# A nanobody against a Chryseobacterium DUF4911 domain-containing protein

The site on this Chryseobacterium DUF4911 domain-containing protein poses a problem of mixed chemistry. Aromatic and aliphatic side chains sit among lysines and acidic residues, spread over strands, loops and helices. A binder has to cover the nonpolar surface without crowding it or stranding nearby charges away from water.

Target sequence, possibly one domain of the protein: MEKQNTGTPLEYSDSKYFVYFEVYPSEISKLKKIIQQIEGENTFMLEQEFGITCKINNQAIPEIVRELSAHNIAVYGVLSSSLLERSKNYSIDHLS

Starting nanobody (VHH): QVQLVESGGGLVQAGGSLRLSCAASGYGLNLTAVGWFRQAPGKEREGVAAMIFSLDLPLYADSVKGRFTISRDKGKNTVYLQMDSLKPEDTATYYCAANTPEDLKEQFAHWGQGTQVTVSS

Predicted structure:
Amino acid sequence: MEKQNTGTPLEYSDSKYFVYFEVYPSEISKLKKIIQQIEGENTFMLEQEFGITCKINNQAIPEIVRELSAHNIAVYGVLSSSLLERSKNYSIDHLS
Amino acid sequence: QVQLVESGGGLVQAGGSLRLSCAASGYGLNLTAVGWFRQAPGKEREGVAAMIFSLDLPLYADSVKGRFTISRDKGKNTVYLQMDSLKPEDTATYYCAANTPEDLKEQFAHWGQGTQVTVSS
């Protein structure tokens, strides 16, 4: 029962997950600052060609998206490791 | 009670290669992710690469993509960072860090002592 909420929007714990935010390349430095403002300067980040993969709390995801929108930064995608795990268990097993 | 030990650092000429190892030990060990970080004197620690074990997914910073390869030995709790085409700007202390299922609250809960990589021009 407890594991069913892990990594979902219903998990309000401080657990951290890998999350990729895709933005236009010129906005990556602003994205980095926004992530740091919300989750702290010590947040693990991999700066990538079209975005950043960071290790953050799930409840920070909507906050980061809202801040990006407030700065007129287009978000082309958001992908979390927990969502990939859940989609793998649900959909992808039927495609093989 | 996870212990991480890095090895494989050293001095190498630009264009050369090194292979770092991160060996994990501990009772009942089950890693969920490993990250590689580096820090040069006077600079921020930066993420270099990560492996998400449940997805078998390697991830790289753009600055090392195509030159570095993270991999693991599934039969052992050892993760590797193969570093090819090394540049002087890759000079840093390299750290591995890891999580288990019990450590999801931390960025990374377990850290190695670091291994020095020095790339001469």

Residues are numbered sequentially along each chain, with no antibody numbering scheme. All structures and effects here are computational predictions, evaluated at the interface rather than measured. Each candidate is built on the incumbent, the best design so far, and compared with it. Substitutions are always in the binder.

## CDR3 near the target's Asp14 and Lys55

Predicted affinity after Asn99Arg is sharply reduced. The original CDR3 asparagine only grazes the target's Lys55, and with arginine no reliable pose emerges. A long, positive side chain beside a lysine could cause crowding and repulsion, though there are no contacts to check this against.

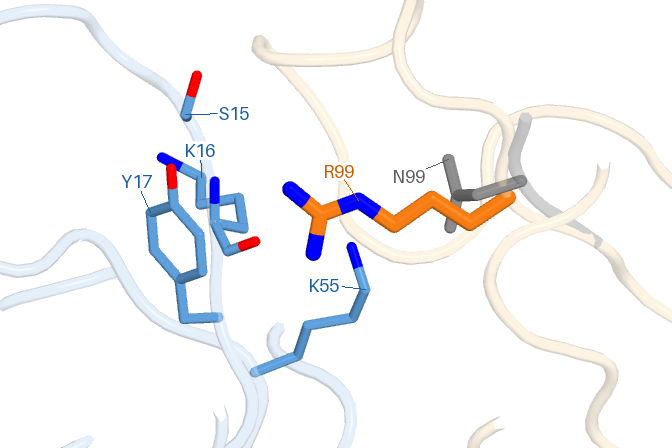
Asn99Arg laid onto the earlier design's pose, with the old side chain gray, the new one orange, and the target's Ser15, Lys16, Tyr17 and Lys55 blue. Dashes in these pictures mark polar contacts in a single prediction; the text counts only contacts that most of the models share.

Carrying Leu104Ser and Lys105Tyr, the binder is predicted to bind less well than the incumbent. Leu104 packs on the target's Ser15 and makes a backbone-to-backbone hydrogen bond with Lys16, whereas the serine packs on Asp14. Tyr105 gives up the lysine's contact with Asp14 and only brushes Lys16. The binder's Glu106 also loses its backbone hydrogen bond to the target's Lys55. The loop seems to shift, but neither substitution can be blamed alone.

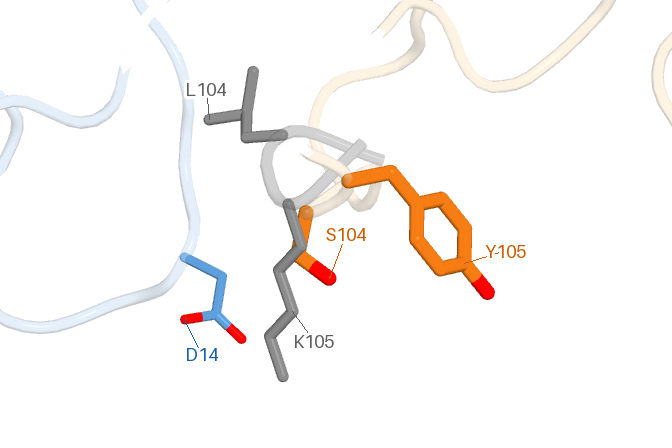
Leu104Ser and Lys105Tyr near the target's Asp14, with the old binder laid onto the new pose.

## CDR2 against the helix and strands

Modelled binding strength for the Leu55Tyr variant seems lower than for the incumbent. The binder's Leu55 lies against the target's helix at Ser81, Leu84 and Glu85. Tyrosine keeps these contacts, reaches Lys88 and hydrogen-bonds to the backbone of Ser81 and Glu85. However, the binder's Ser54 loses its backbone hydrogen bond to Lys88, so the ring may fit only by displacing its own loop.

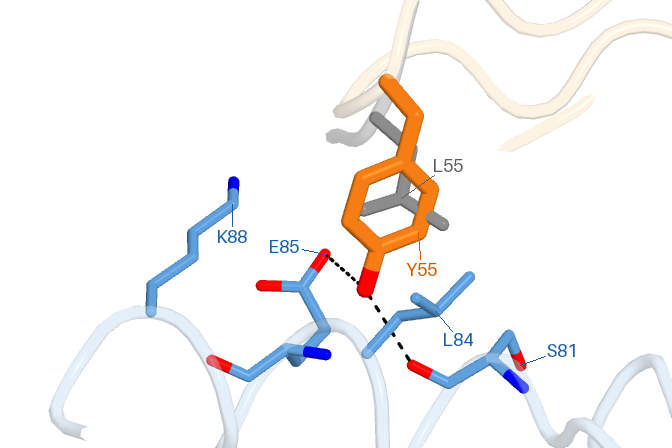
Leu55Tyr beside the target's Ser81, Leu84, Glu85 and Lys88.

The computed effect of Ile52Phe on binding is a reduction. Isoleucine packs on the target's Phe18. Phenylalanine does too, while extending to Ser81 and Glu85, and the binder's Leu59 now also rests on Phe18. The added contacts do not explain the decline, although pressing a nonpolar ring against polar residues may carry a cost.

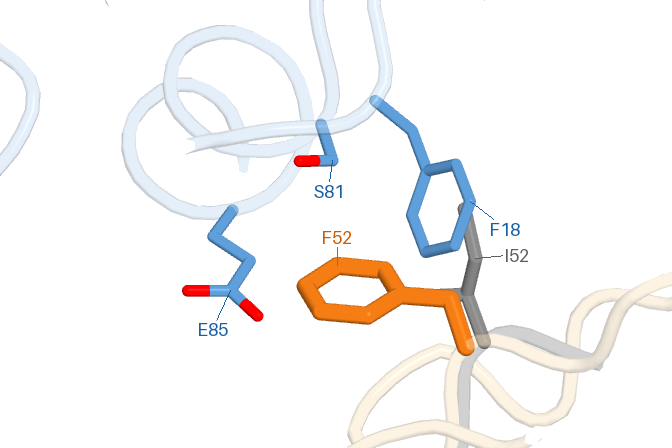
Ile52Phe with the target's Phe18, Ser81 and Glu85.

On this prediction, Leu59Phe would make binding weaker. The leucine lightly touches the target's Phe18, Leu46 and Thr53, while the ring packs on Leu46 and Thr53 and leaves Phe18. Firmer contact with those strand residues apparently does not pay for the bulkier, stiffer side chain. The starting design remains the incumbent.

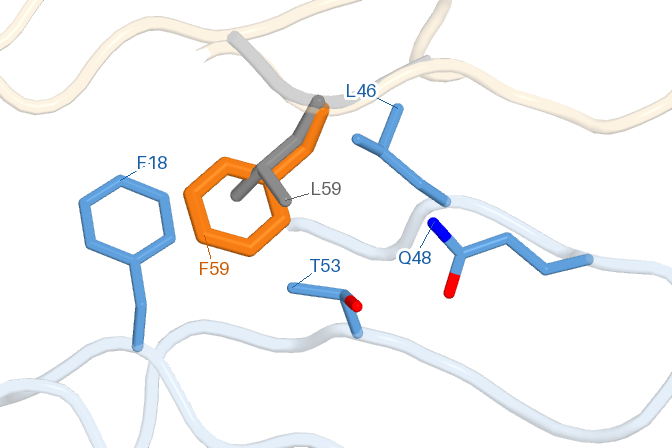
Leu59Phe among the target's Phe18, Leu46, Gln48 and Thr53.

## The surroundings of the target's Lys55

Predicted affinity after Ala33Asp is improved. This CDR1 alanine packs on the target's Phe18, and aspartate retains that contact while forming a salt bridge with Lys55. The short acidic side chain seems well placed to meet the lysine's charge, outweighing the loss of the backbone hydrogen bond from the binder's Glu106 to Lys55. This candidate becomes the incumbent.

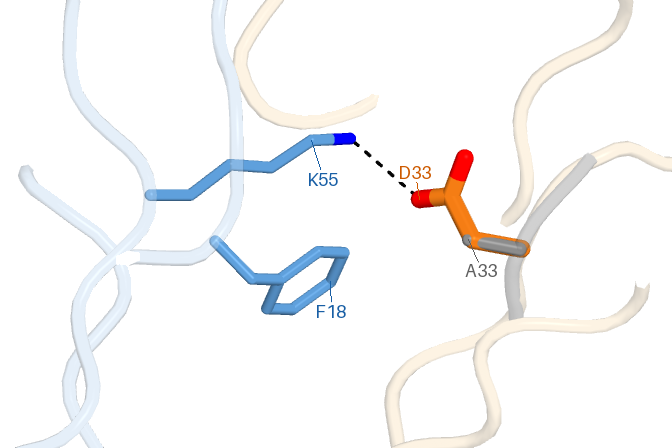
Ala33Asp with the target's Phe18 and Lys55.

Carrying Asn99Gly, the binder is expected to bind better than the incumbent. Both residues barely reach the target's Lys55, and the binder's Leu104 loses its backbone hydrogen bond with the target's Lys16, so the contacts do not account for the gain. Glycine may free space or let CDR3 bend more easily, which would also fit the poor result with arginine. The substitution is carried forward with Ala33Asp.

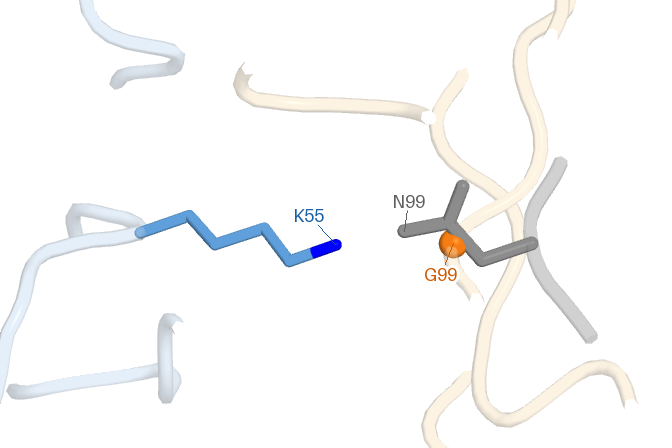
Asn99Gly near the target's Lys55.

## CDR3 along the target's Ser13–Lys16 loop

Computed binding strength for the Asp103Asn variant seems level with the incumbent. Asp103 forms a salt bridge with the target's Lys55. The neutral amide instead packs on Ser13 and Asp14 and hydrogen-bonds to the backbone of Asp14 and Ser15. These contacts may offset the lost charge pair, and the incumbent stays.

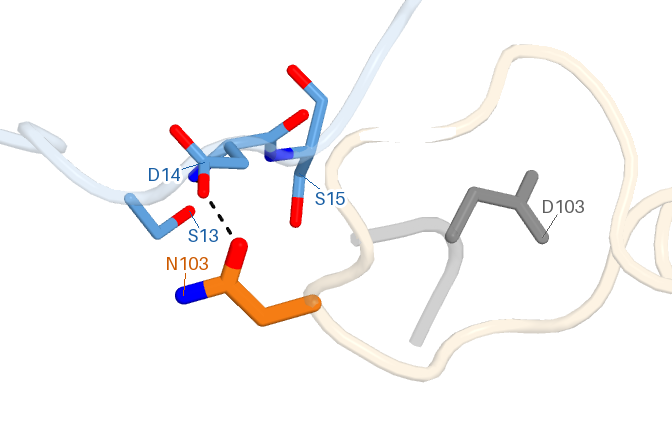
Asp103Asn with the target's Ser13, Asp14 and Ser15, the old binder laid onto the new pose.

The predicted effect of Leu104Thr on binding is neutral. In this incumbent, Leu104 only skims the target's Asp14. The smaller, polar threonine packs on Asp14 and Ser15, and the binder's Gln107 gains contact with the target's Lys16. Closer packing on this polar loop seems to be worth little, and leucine is retained.

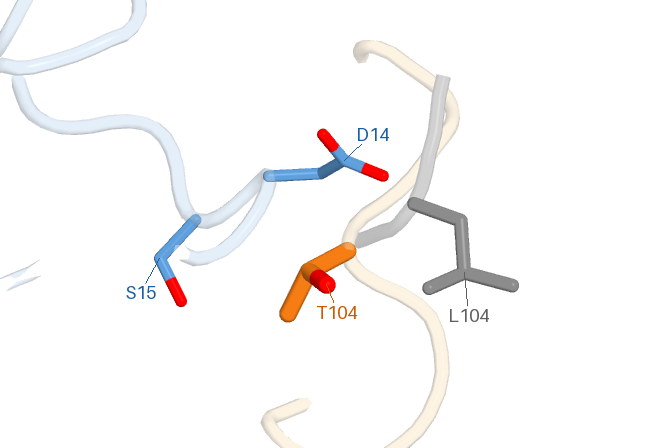
Leu104Thr beside the target's Asp14 and Ser15.

In the model, Leu104Phe would make binding no different. Leucine's faint contact with the target's Asp14 becomes equally faint contact with Asp14 and Lys16. The ring apparently finds no nonpolar surface to settle on, and it is not kept.

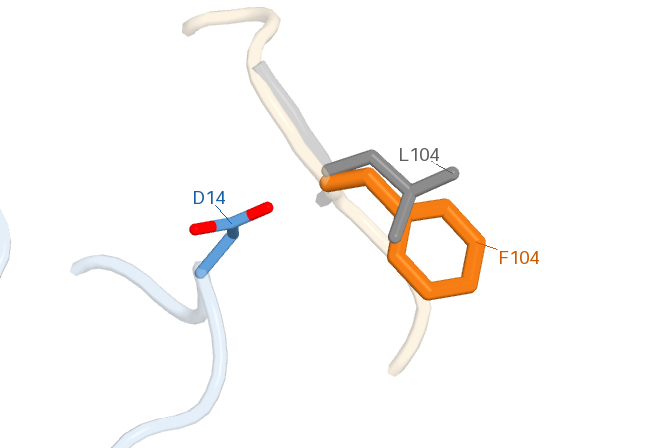
Leu104Phe near the target's Asp14.

## The aromatic patch and its polar rim

Predicted affinity after Ala50Ser and Ile52Leu together is reduced. In CDR2, position 50 still packs on the target's Phe18 and Phe44, and position 52 on Phe18, but the binder's Leu55 loses contact with the target's Ser81. A hydroxyl against aromatic rings may be costly, or leucine's different branching may nudge the loop. This candidate cannot separate the two.

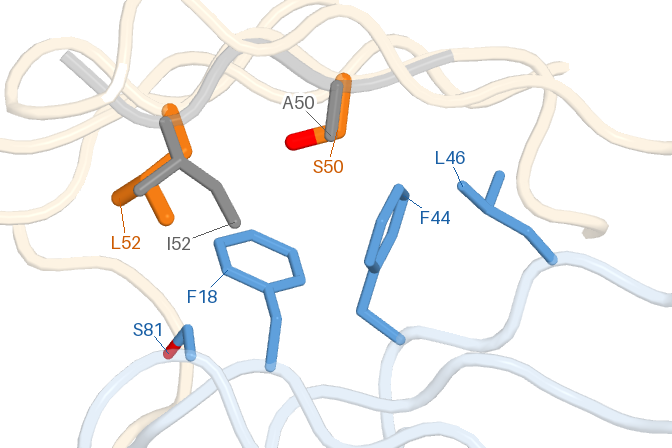
Ala50Ser and Ile52Leu with the target's Phe18, Phe44, Leu46 and Ser81.

Carrying Pro101Ser and Asp103Glu, the binder is essentially unchanged in modelled binding. Proline and serine alike just touch the target's Ser15. Glutamate preserves the charge at 103, yet loses the salt bridge with the target's Lys55 and finds no stable partner. That bridge appears dispensable, perhaps because the binder's Asp33 already pairs with the lysine. Neither substitution is kept.

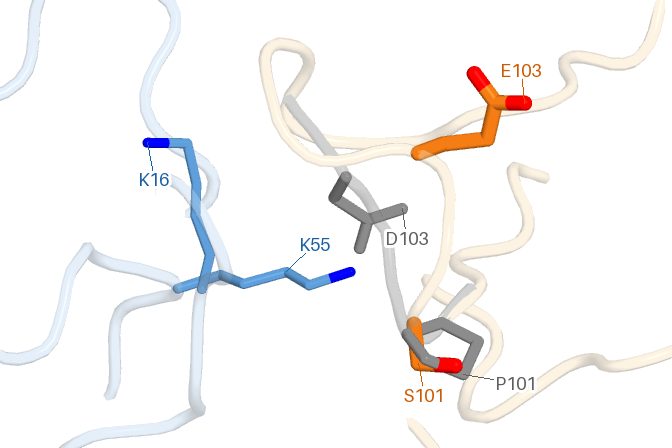
Pro101Ser and Asp103Glu with the target's Lys16 and Lys55.

Expected binding strength for the Asp103Ser variant is about level with the incumbent. In place of the salt bridge with the target's Lys55, serine hydrogen-bonds to the backbone of Asp14 and packs on Asp14 and Ser15. Position 103 thus seems to tolerate varied polar residues, charged or not. Aspartate stays.

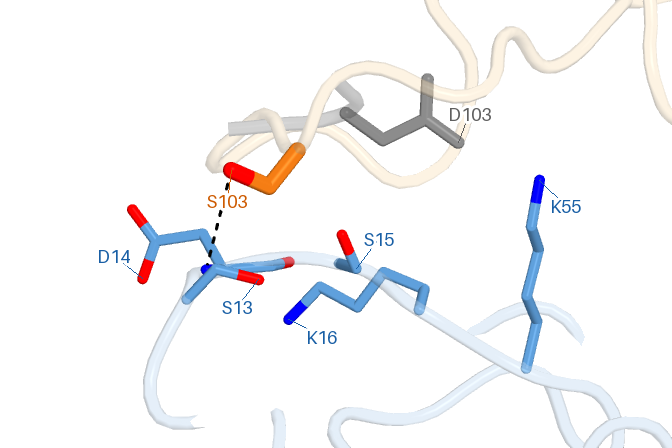
Asp103Ser with the target's Ser13, Asp14, Ser15, Lys16 and Lys55.

## The CDRs around the target's Phe18 and Lys55

The computed effect of Asp33Phe on binding is a large reduction. Aspartate packs on the target's Phe18 and pairs with Lys55, while the phenylalanine variant has no dependable pose. Lost charge alone is an unlikely explanation, since the starting design binds in the model with alanine here. The ring is probably too large for the space.

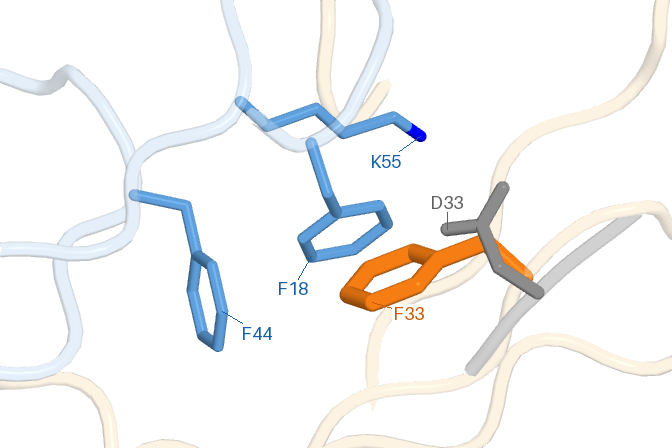
Asp33Phe laid onto the earlier design's pose, with the target's Phe18, Phe44 and Lys55.

On this prediction, Leu59Phe, now on the background of Ala33Asp and Asn99Gly, would again make binding weaker. Here Leu59 packs on the target's Phe18, and the ring trades that contact for Leu46 and Thr53. The binder's Leu55 also slips off the target's Ser81. Moving away from Phe18 is common to both backgrounds and is a plausible cause.

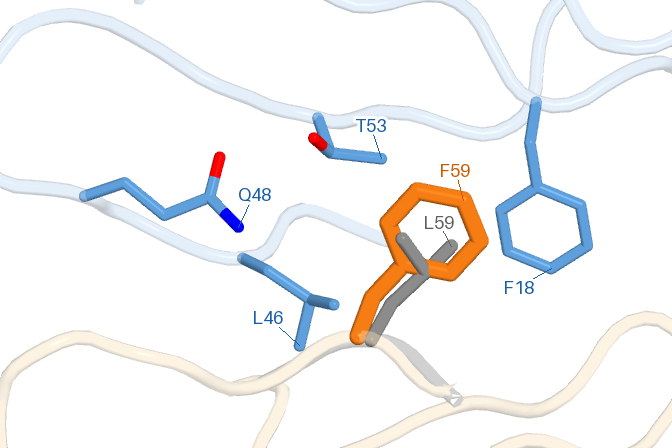
Leu59Phe with the target's Phe18, Leu46, Gln48 and Thr53.

Predicted affinity after Leu59Met and Leu104Ile is unchanged. Flexible methionine keeps leucine's packing on the target's Phe18, and isoleucine turns a glancing contact with Asp14 into packing on Asp14 and Ser15. The binder's Leu55 loses the target's Ser81 here too, suggesting that this loss alone need not be costly. The incumbent stands.

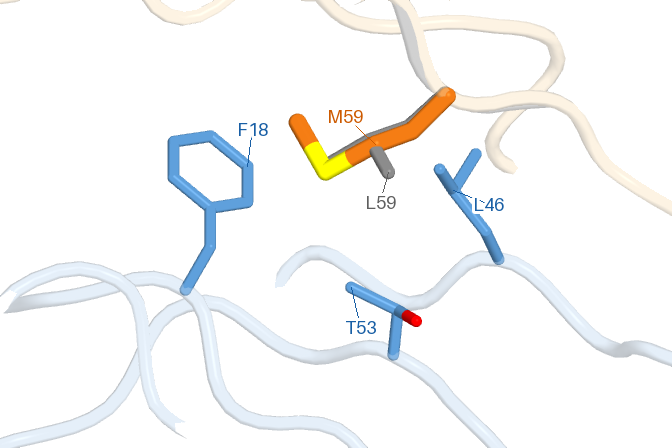
Leu59Met with the target's Phe18, Leu46 and Thr53.

Carrying Asp33Ile and Asp103Glu, the binder is severely impaired in predicted binding. Both aspartates form salt bridges with the target's Lys55, and Asp33 also packs on Phe18, but the variant yields no trustworthy pose. Glu103 is tolerated alongside Pro101Ser, so suspicion falls on the branched, nonpolar isoleucine. Losing both acidic partners of the lysine at once may also matter.

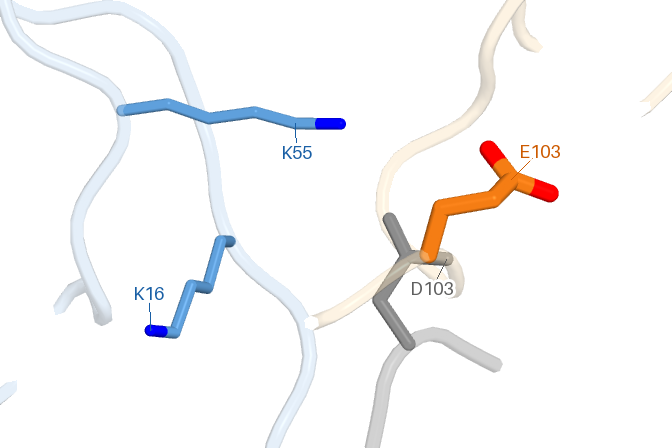
Asp103Glu with the target's Lys16 and Lys55.

Modelled binding strength for the variant with Leu104Tyr and Gln107Ser seems higher than for the incumbent. Where leucine hardly touches the target's Asp14, tyrosine packs on Lys16 and hydrogen-bonds to Lys55, a bond that phenylalanine's side chain cannot make. Ser107 keeps glutamine's hydrogen bonds to the backbone of the target's Phe44 and Lys55, and from its own backbone to Lys55. It packs on those residues in place of Thr43. The binder's Lys105 also gains a backbone hydrogen bond to the target's Lys16. CDR3 appears to sit more snugly, though the credit cannot be divided, and both substitutions are kept.

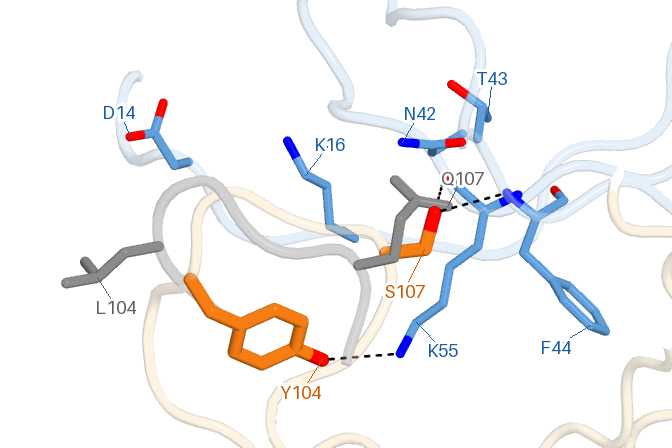
Leu104Tyr and Gln107Ser with the target's Asp14, Lys16, Asn42, Thr43, Phe44 and Lys55.

## The whole interface

The best design overall carries Ala33Asp, Asn99Gly, Leu104Tyr and Gln107Ser. It is predicted to bind far better than the start, with a confidently modelled interface.

Final sequence: QVQLVESGGGLVQAGGSLRLSCAASGYGLNLTDVGWFRQAPGKEREGVAAMIFSLDLPLYADSVKGRFTISRDKGKNTVYLQMDSLKPEDTATYYCAAGTPEDYKESFAHWGQGTQVTVSS

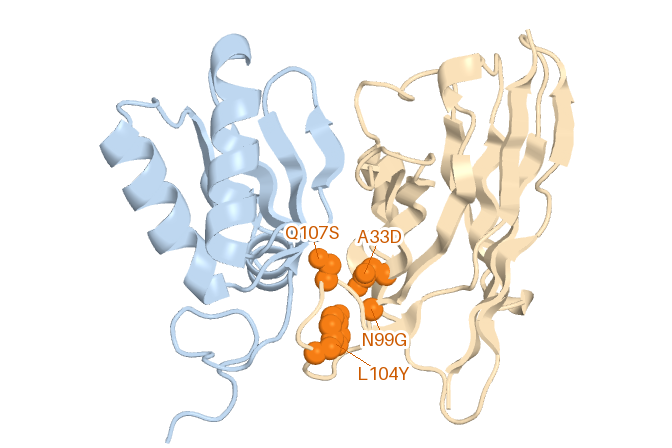
The whole final complex, with the target pale blue, the binder pale orange and the side chains that differ from the start as orange spheres.

## What the target wants from a binder

The predictions favor compact nonpolar packing around the target's Phe18 and Phe44. The binder's Ala50, Ile52 and Leu59 cover Phe18, while Phe37, Ala50 and Phe108 meet Phe44. On the target's helix, the binder's Leu55 supplies packing and Ser54 hydrogen-bonds to Glu85.

Around the target's Lys55, they favor a short acid at binder position 33, glycine at 99, and Tyr104 paired with Ser107 for hydrogen bonding. The binder's Lys105 forms a salt bridge with the target's Asp14. Position 103 accepts several polar residues, and in the final design Asp103 lies on the target's Ser13 and Asp14, without its earlier salt bridge.

The framework contributes contacts that no candidate tests. The binder's Glu44 pairs with the target's Lys32, and its Gly47, Tyr60 and Asp62 make backbone hydrogen bonds to the target's Met45, Gln48 and Glu47, respectively. Asp62 also sits close to the like-charged Glu49 of the target.

The predictions argue most strongly against arginine at binder position 99 and bulky nonpolar residues at 33. They also disfavor aromatic rings at 52, 55 and 59, even where those rings add contacts.